Scientist: The target is the phosphocarrier protein HPr from Rhodospirillales, and the binder is a small designed protein.

Target sequence: MTIKKELEIINQRGLHARAASKLVDVVKKYKSRVTVSKSGQKVTGNSILGLMMLAAGFGDKVIFEVTGEDEQESFEAIKILINNRFDEE

Starting binder: SEELLEELSTAGRDERFIRVLERVRERLRDIIKLDKKELKKKELEKLAEKMDKEIERFLKSGGSPRDYEEFSKAVDEFEKVYEKVKKNN

The predicted pose of the binder on its target:
Amino acid sequence: MTIKKELEIINQRGLHARAASKLVDVVKKYKSRVTVSKSGQKVTGNSILGLMMLAAGFGDKVIFEVTGEDEQESFEAIKILINNRFDEE
Amino acid sequence: SEELLEELSTAGRDERFIRVLERVRERLRDIIKLDKKELKKKELEKLAEKMDKEIERFLKSGGSPRDYEEFSKAVDEFEKVYEKVKKNN
Repeated sequence: MTIKKELEIINQRGLHARAASKLVDVVKKYKSRVTVSKSGQKVTGNSILGLMMLAAGFGDKVIFEVTGEDEQESFEAIKILINNRFDEE
Repeated sequence: SEELLEELSTAGRDERFIRVLERVRERLRDIIKLDKKELKKKELEKLAEKMDKEIERFLKSGGSPRDYEEFSKAVDEFEKVYEKVKKNN
């Protein structure tokens, strides 16, 4: 029904403009709704500025909530992007 | 070709655009900390949503000058309200 999992940010620049843009692109490929949380702040996963406002840096833990009929595929794509360091460094 | 693929990604490397986004990110962080002005917060959130749409358009157009101009106008609107909030604190 809903995936709620924590992922660690491991690229040096964290969730800056280009990383946020790549995450939004992944989120928008699927029908599932994505919510991203850090330290009590909660933002939609389809907003570049929203993601940047979390200020998630190297080593920060971030919670992803993914809900929809393709939630597993959406979350797996998000996990792959993050673990590949947003294709940076 | 590889040159075409690199050109399609250059909008996210535009130094002018990146500097503006980083400034906006810092100002959004300041607004979160100031959380005492509910009406101003909702107005700034609406302006940030508009900026977010213009950011997406600029990136997907490959950095078109017209989309940069629209992004810049949205930033100007946001910064006018931000400066009012900053002045009152």

Structures and outcomes alike are computed, not measured: each edit's effect comes from comparing the interface a structure prediction model gives the mutant with the one it gives the template, the best design so far.

Scientist: The first mutant makes three edits to the starting binder: p.Arg13Asn and p.Ile32Ala in helix 2, and p.Leu59Val in helix 3. What do they do?

Colleague: Together they are computed to be neutral, so the starting binder remains the template. The model settles on no reliable placement against the target, before or after the edits. There are therefore no trustworthy contacts to compare, and the result says little about any of the three positions.

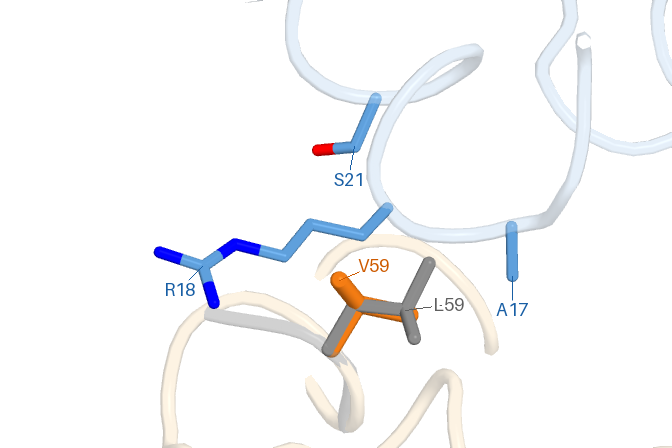
Close-up of p.Leu59Val, with the old side chain in gray, the new one in orange and target residues Ala17, Arg18 and Ser21 in blue. Here and below, any dashes link polar atoms that lie close in one sampled model; the discussion ignores those that don't recur across predictions.

Scientist: Next is a single edit in helix 2, p.Arg25Lys. Both side chains are long and positively charged. Does the swap matter?

Colleague: It is favored by the calculation, and Lys25 is carried forward in the template. The binder now has a dependable predicted pose, in which Lys25 lies against the target's Met52 and Met53. The carbon chain of a lysine can plausibly cover methionines while its charge stays in water. Arg25 had no reliable pose to compare with, so why lysine does better remains open.

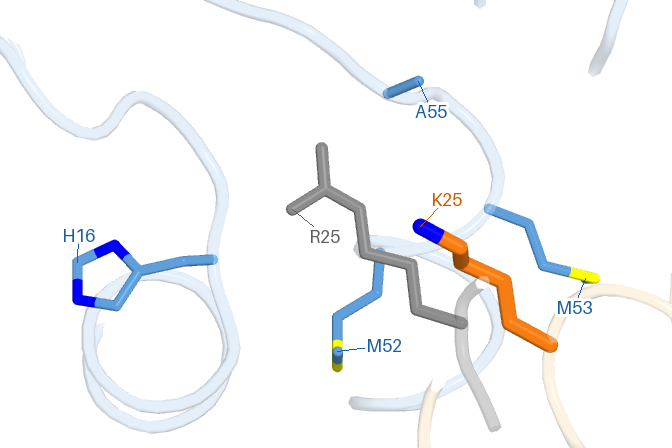
Close-up of p.Arg25Lys, with target residues His16, Met52, Met53 and Ala55 drawn.

Scientist: With Lys25 in place, p.Ala11Asp puts a negative charge near the start of helix 2. Does the target respond to it?

Colleague: The edit is computed to be neutral, and the template stays as it was. Neither Ala11 nor Asp11 has a lasting contact with the target. A salt bridge does appear elsewhere, between the binder's Glu7 and the target's Arg13, but it brings no predicted gain. An edit this far from the target probably has little to act on.

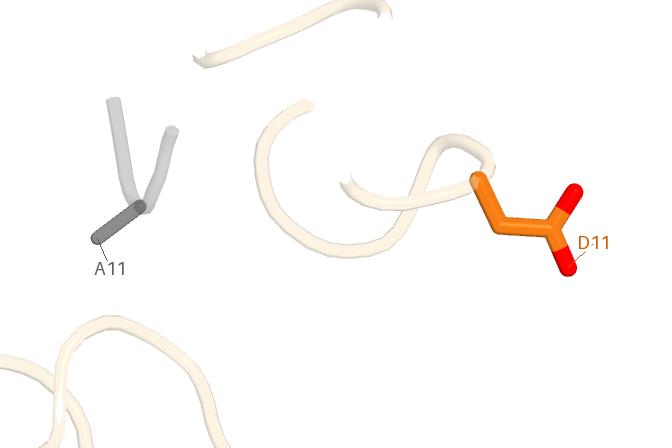
Close-up of p.Ala11Asp, where no target residue is close enough to be drawn.

Scientist: The following mutant combines p.Arg29Asn in helix 2 with p.Asp52Tyr and p.Leu59Ser in helix 3. How does the template take that?

Colleague: The combination is strongly disfavored by the calculation, and the template is kept. In the template, the side chain of Arg29 hydrogen-bonds to the backbone of the target's Met53. Asp52 hydrogen-bonds to Ser47 and to the backbone of Ile48 and Leu49, and also rests against Ser47 and Leu49. Leu59 covers Ala17. The mutant has no dependable pose, so all of these are lost from view. Each edit removes a side chain that was in use, but this mutant can't say which loss counts most.

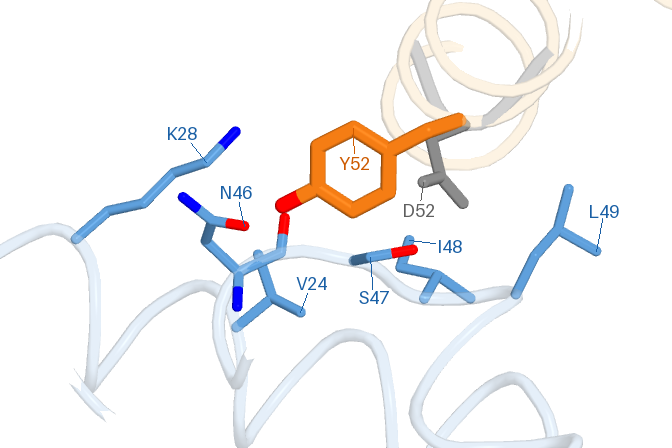
Close-up of p.Asp52Tyr, with target residues Val24, Lys28, Asn46, Ser47, Ile48 and Leu49 drawn.

Scientist: Then take position 52 alone. p.Asp52Thr keeps a small side chain that can still hydrogen-bond, but drops the charge. Is that enough?

Colleague: No, it is computed to be highly unfavorable, and Asp52 stays. The aspartate's hydrogen bonds to Ser47 and to the backbone of Ile48 and Leu49 have no reliable counterpart in the mutant, whose pose is lost. Since threonine is also polar, the likely lesson is that polarity alone does not replace the carboxylate here.

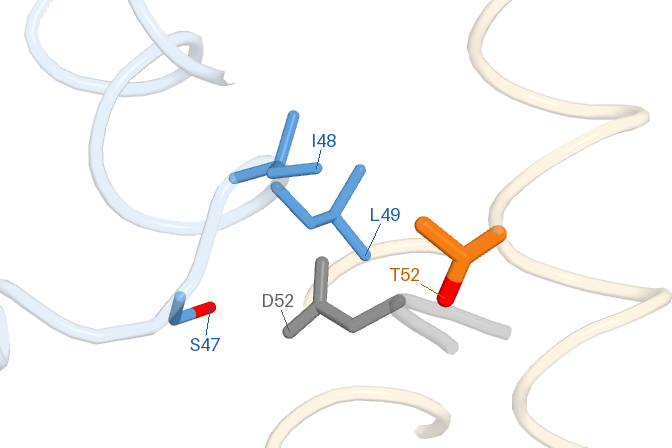
Close-up of p.Asp52Thr, with target residues Ser47, Ile48 and Leu49 drawn.

Scientist: And p.Asp52Ala, which trims the same side chain to a single methyl group?

Colleague: That is disfavored by a large margin too, and the template does not change. Alanine's side chain cannot hydrogen-bond at all, so the links to Ser47 and to the backbone of Ile48 and Leu49 must go. Once again the model finds no dependable placement. With two single edits agreeing, the predicted interface appears to lean heavily on Asp52.

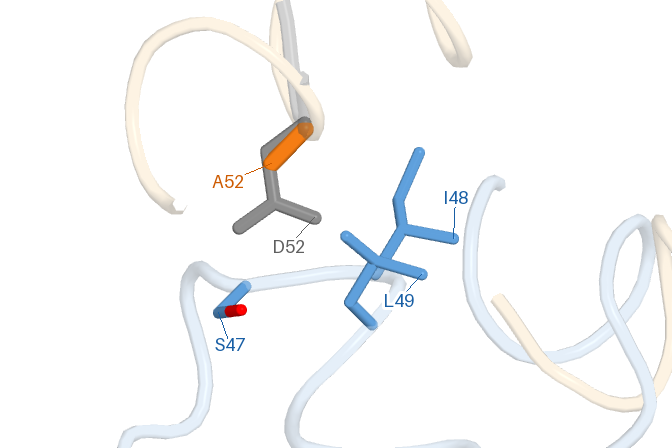
Close-up of p.Asp52Ala, with target residues Ser47, Ile48 and Leu49 drawn.

Scientist: Now two loop positions change together: p.Ser9Glu, which adds a negative charge, and p.Asp35Val, which removes one. What does the model make of the pair?

Colleague: The pair is computed to be very unfavorable, so neither edit is kept. Ser9 only grazes the target's Arg18, and Asp35 has no lasting contact, yet the pose is lost. A glutamate near an arginine sounds attractive on charge alone, so the old contacts don't explain the result. Nor can the two edits be told apart.

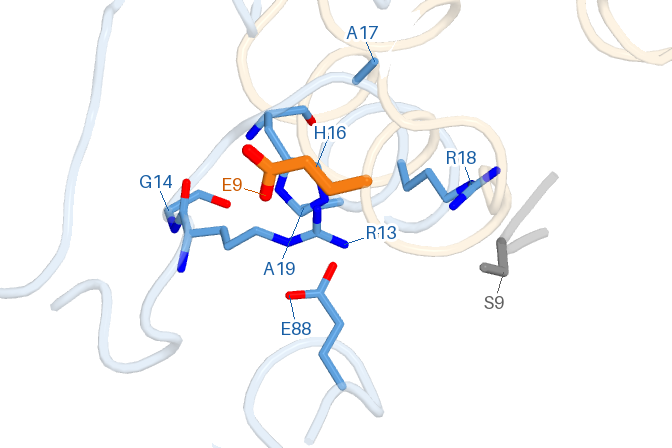
Close-up of p.Ser9Glu, with target residues Arg13, Gly14, His16, Ala17, Arg18, Ala19 and Glu88 drawn.

Scientist: Next door in the same loop, p.Leu8Gln exchanges a greasy side chain for a polar one of similar length. Does the interface notice?

Colleague: Hardly: the calculation neither favors nor disfavors it, and Leu8 stays in the template. Leu8 makes only a marginal contact with the target's Arg18, and Gln8 makes no steady one. Glu56, over in helix 3, also stops resting against Ile48. These small losses leave the prediction about level, which suggests that position 8 carries little of the interface.

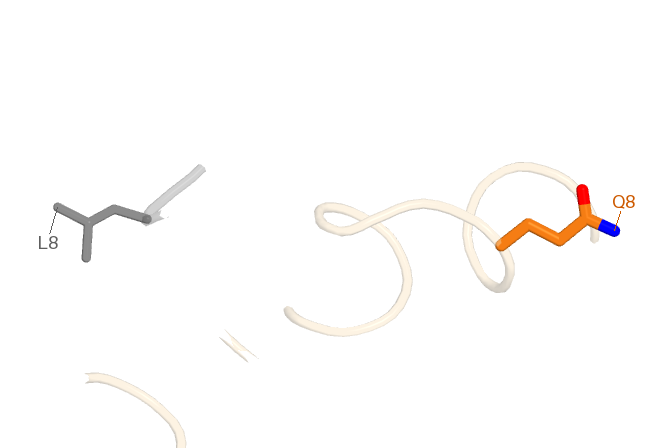
Close-up of p.Leu8Gln, where no target residue is close enough to be drawn.

Scientist: In helix 2, p.Asp14Glu keeps the negative charge and lengthens the side chain by one carbon. Can so small an edit count?

Colleague: Yes, it is favored by the calculation, and Glu14 joins Lys25 in the template. Asp14 has no steady contact with the target, whereas Glu14 forms a salt bridge with Arg18. The charge is the same, so the extra reach is the likely reason.

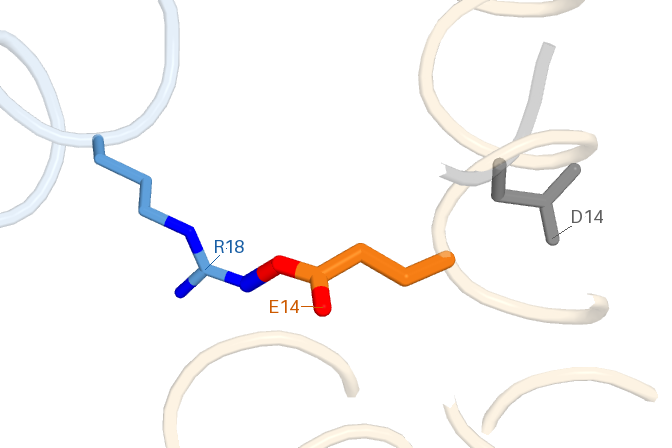
Close-up of p.Asp14Glu, with target residue Arg18 drawn.

Scientist: With Glu14 and Lys25 both present, p.Leu21Ile swaps one greasy side chain in helix 2 for another of equal size but different branching. Any effect?

Colleague: It is computed to make next to no difference, so Leu21 remains. Leucine and isoleucine both pack against the target's Met52. In the mutant, Leu59 also sits more firmly on Ala17 and Arg18, but the overall prediction does not improve. What Met52 meets is probably just a greasy surface of the right size, which either residue supplies.

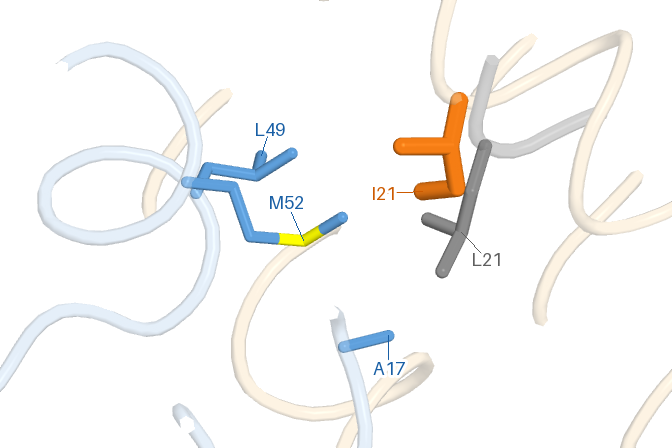
Close-up of p.Leu21Ile, with target residues Ala17, Leu49 and Met52 drawn.

Scientist: The next mutant changes three helix 3 residues: p.Asp52Tyr, p.Glu56Phe and p.Leu59Ile. Does a greasier helix suit the target?

Colleague: This set is heavily disfavored by the calculation, and the template stands. Asp52 gives up the hydrogen bonds already described. Glu56 had a salt bridge with Lys28 and a contact with Ile48, though it also sat near the like charge of Asp25. Leu59 had only light contacts with Ala17, Arg18, Ser21 and Ile48. The pose is lost, as it was when Asp52 alone was replaced, so that edit may be sufficient cause. What the other two contribute can't be read from this mutant.

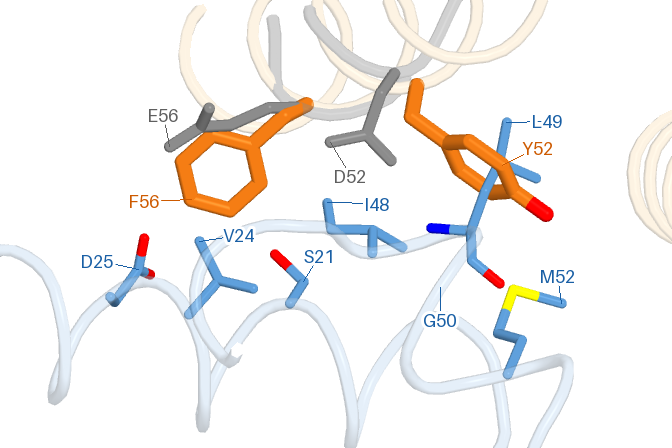
Close-up of p.Asp52Tyr and p.Glu56Phe, with target residues Ser21, Val24, Asp25, Ile48, Leu49, Gly50 and Met52 drawn.

Scientist: Another triple: p.Ile32Gln in helix 2, with p.Glu49Ala and p.Leu59Phe in helix 3. How does this one come out?

Colleague: The trio is computed to be favorable, and all three edits enter the template. Gln32 keeps Ile32's packing on Met53 and adds a hydrogen bond to the target's Gln41. Position 49 has no steady contact either way. Phe59 turns Leu59's light touches into firmer packing on Ala17, Arg18 and Ser21, plausibly because the larger aromatic ring covers more surface. The gain belongs to the trio, since no mutant separates its members.

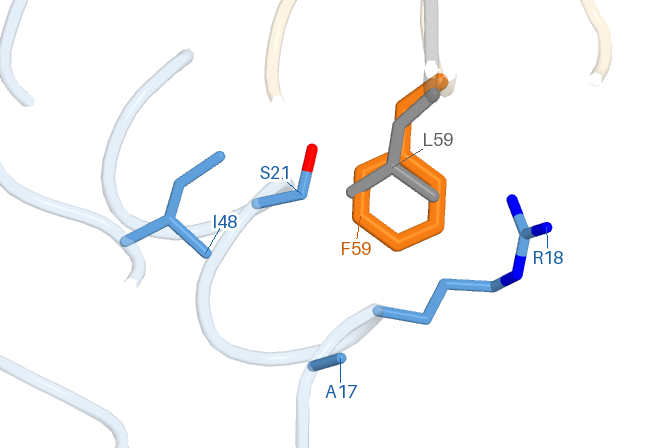
Close-up of p.Leu59Phe, with target residues Ala17, Arg18, Ser21 and Ile48 drawn.

Scientist: Starting from that template, p.Leu21Arg puts a charge in helix 2, while p.Phe59Trp enlarges the aromatic side chain in helix 3. What happens?

Colleague: The double edit is strongly disfavored by the calculation, so Leu21 and Phe59 both stay. Leu21 was packed on Met52, and Phe59 on Ala17, Arg18 and Ser21; the mutant has no reliable pose. A charged arginine is a doubtful partner for greasy Met52, where isoleucine was tolerated. Tryptophan may be too bulky for its site, but the mutant doesn't show which edit does the harm.

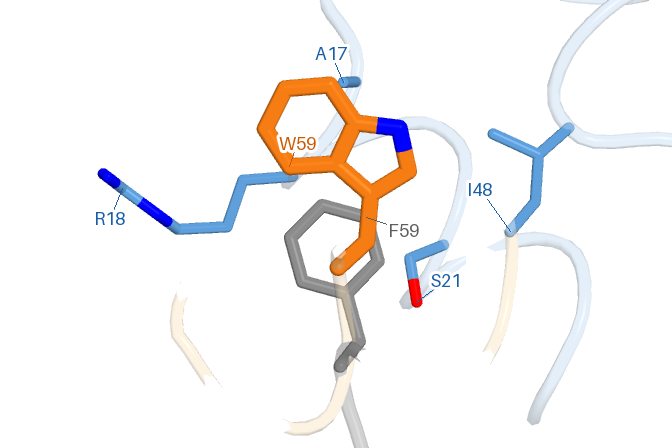
Close-up of p.Phe59Trp, with target residues Ala17, Arg18, Ser21 and Ile48 drawn.

Scientist: And p.Glu14Arg, p.Asp52Phe and p.Ile55Leu together?

Colleague: They are computed to be severely unfavorable, and the template is unchanged. Glu14 had its salt bridge with Arg18, and an arginine there would face a like charge. Asp52 had its hydrogen bonds around Ser47, Ile48 and Leu49, which phenylalanine's side chain cannot make. Ile55 was packed on Ile48 and Leu49. Leucine is a mild change by comparison, but its own effect stays hidden in the combination.

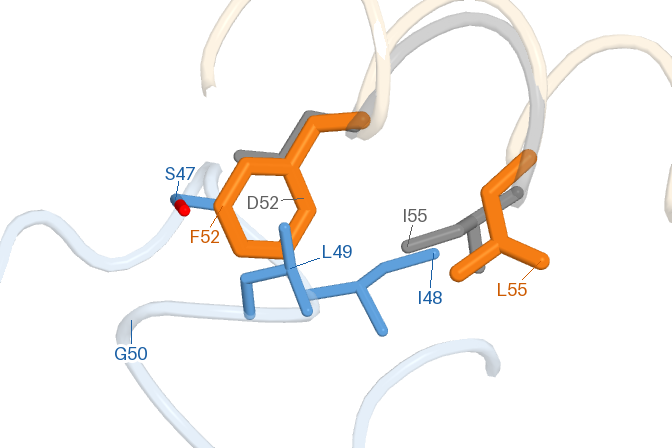
Close-up of p.Asp52Phe and p.Ile55Leu, with target residues Ser47, Ile48, Leu49 and Gly50 drawn.

Scientist: The next pair is p.Ile18Asn in helix 2 and p.Ala48Met in helix 3. One edit adds polarity, the other a long, flexible, greasy side chain. Do they help?

Colleague: As a pair they are favored by the calculation, and both are carried forward. Asn18 brushes Ala17 just as Ile18 did. Ala48 had a slight contact with Leu49, while Met48 lightly reaches Ser47, Leu49 and Gly50. The longer side chain may account for the wider contact, but the two edits were not tested apart.

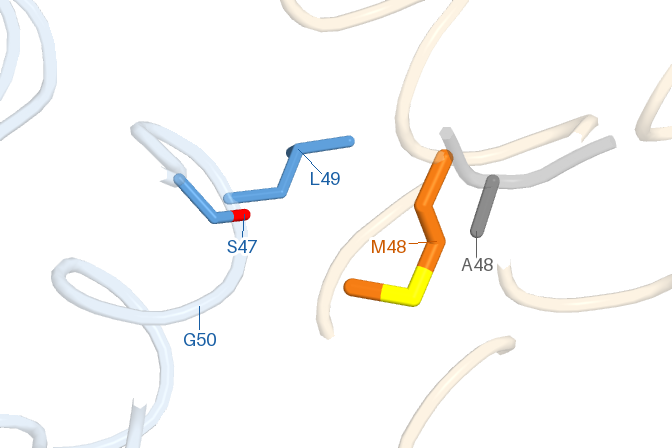
Close-up of p.Ala48Met, with target residues Ser47, Leu49 and Gly50 drawn.

Scientist: On that template, p.Glu56Leu trades a charge in helix 3 for a greasy side chain. Which does the target prefer?

Colleague: Neither, clearly: the edit is computed to be about even, and Glu56 stays. The glutamate has a salt bridge with Lys28 but sits close to the like charge of Asp25. Leucine gives up both and packs on Ile48 instead. The gain and the loss probably offset each other.

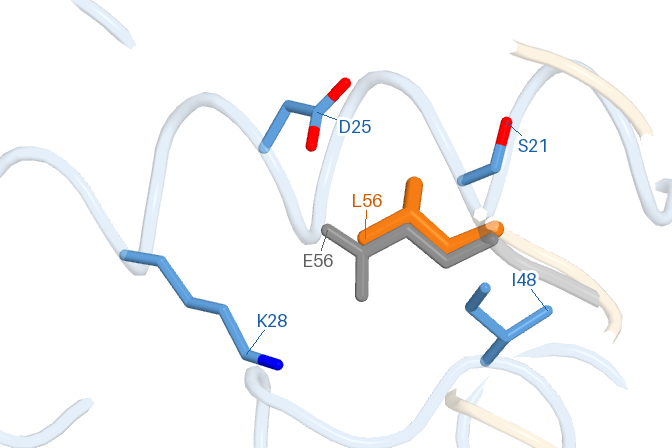
Close-up of p.Glu56Leu, with target residues Ser21, Asp25, Lys28 and Ile48 drawn.

Scientist: Which design is the overall best, then?

Colleague: The one carrying Glu14, Asn18, Lys25, Gln32, Met48, Ala49 and Phe59. It is computed to be far more favorable than the starting binder, with a dependable predicted pose, though whether it really binds is unknown.

Final binder: SEELLEELSTAGREERFNRVLERVKERLRDIQKLDKKELKKKELEKLMAKMDKEIERFFKSGGSPRDYEEFSKAVDEFEKVYEKVKKNN

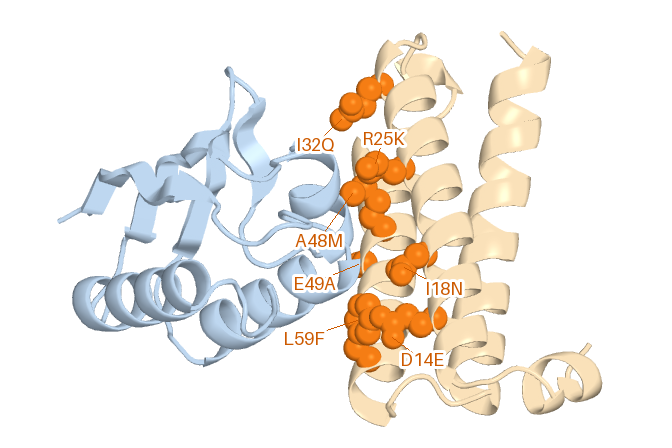
The whole final complex, with the target in pale blue, the binder in pale orange and the side chains that differ from the starting binder as orange spheres.

Scientist: So what does this target want from a binder?

Colleague: The predictions favor two helices working together on a largely greasy patch with polar edges. Asp52 is the clearest requirement. Its side chain hydrogen-bonds to Ser47 and to the backbone of Ile48 and Leu49, and both single replacements, threonine and alanine, lose the pose. Keep the aspartate.

Around it, the target's Ile48, Leu49, Met52 and Met53 call for greasy cover. Val24, Leu28, Met51 and Ile55 supply much of it in the final design. Leu21 covers Met52, where isoleucine does equally well; a charge there is a risk, though arginine was tried only alongside another edit. Lys25 lies across both methionines and is favored over arginine. Arg29 reaches the backbone of Met53 and is worth keeping, although its only replacement came in a combination.

At the polar edge, position 14 wants a negative charge with enough reach to meet Arg18, so glutamate is favored over aspartate. Position 59 appears to suit phenylalanine, packed on Ala17, Arg18 and Ser21, but every comparison from a reliable pose involved other edits too. Gln32 and Met48 also arrived in favorable combinations, so their separate worth is unproven. Position 56 is flexible, with glutamate and leucine about equal.

Above all, avoid giving up Asp52 for a greasy, aromatic or merely polar side chain. Be wary, too, of placing a positive charge opposite Arg18, and don't expect much from edits that never reach the target.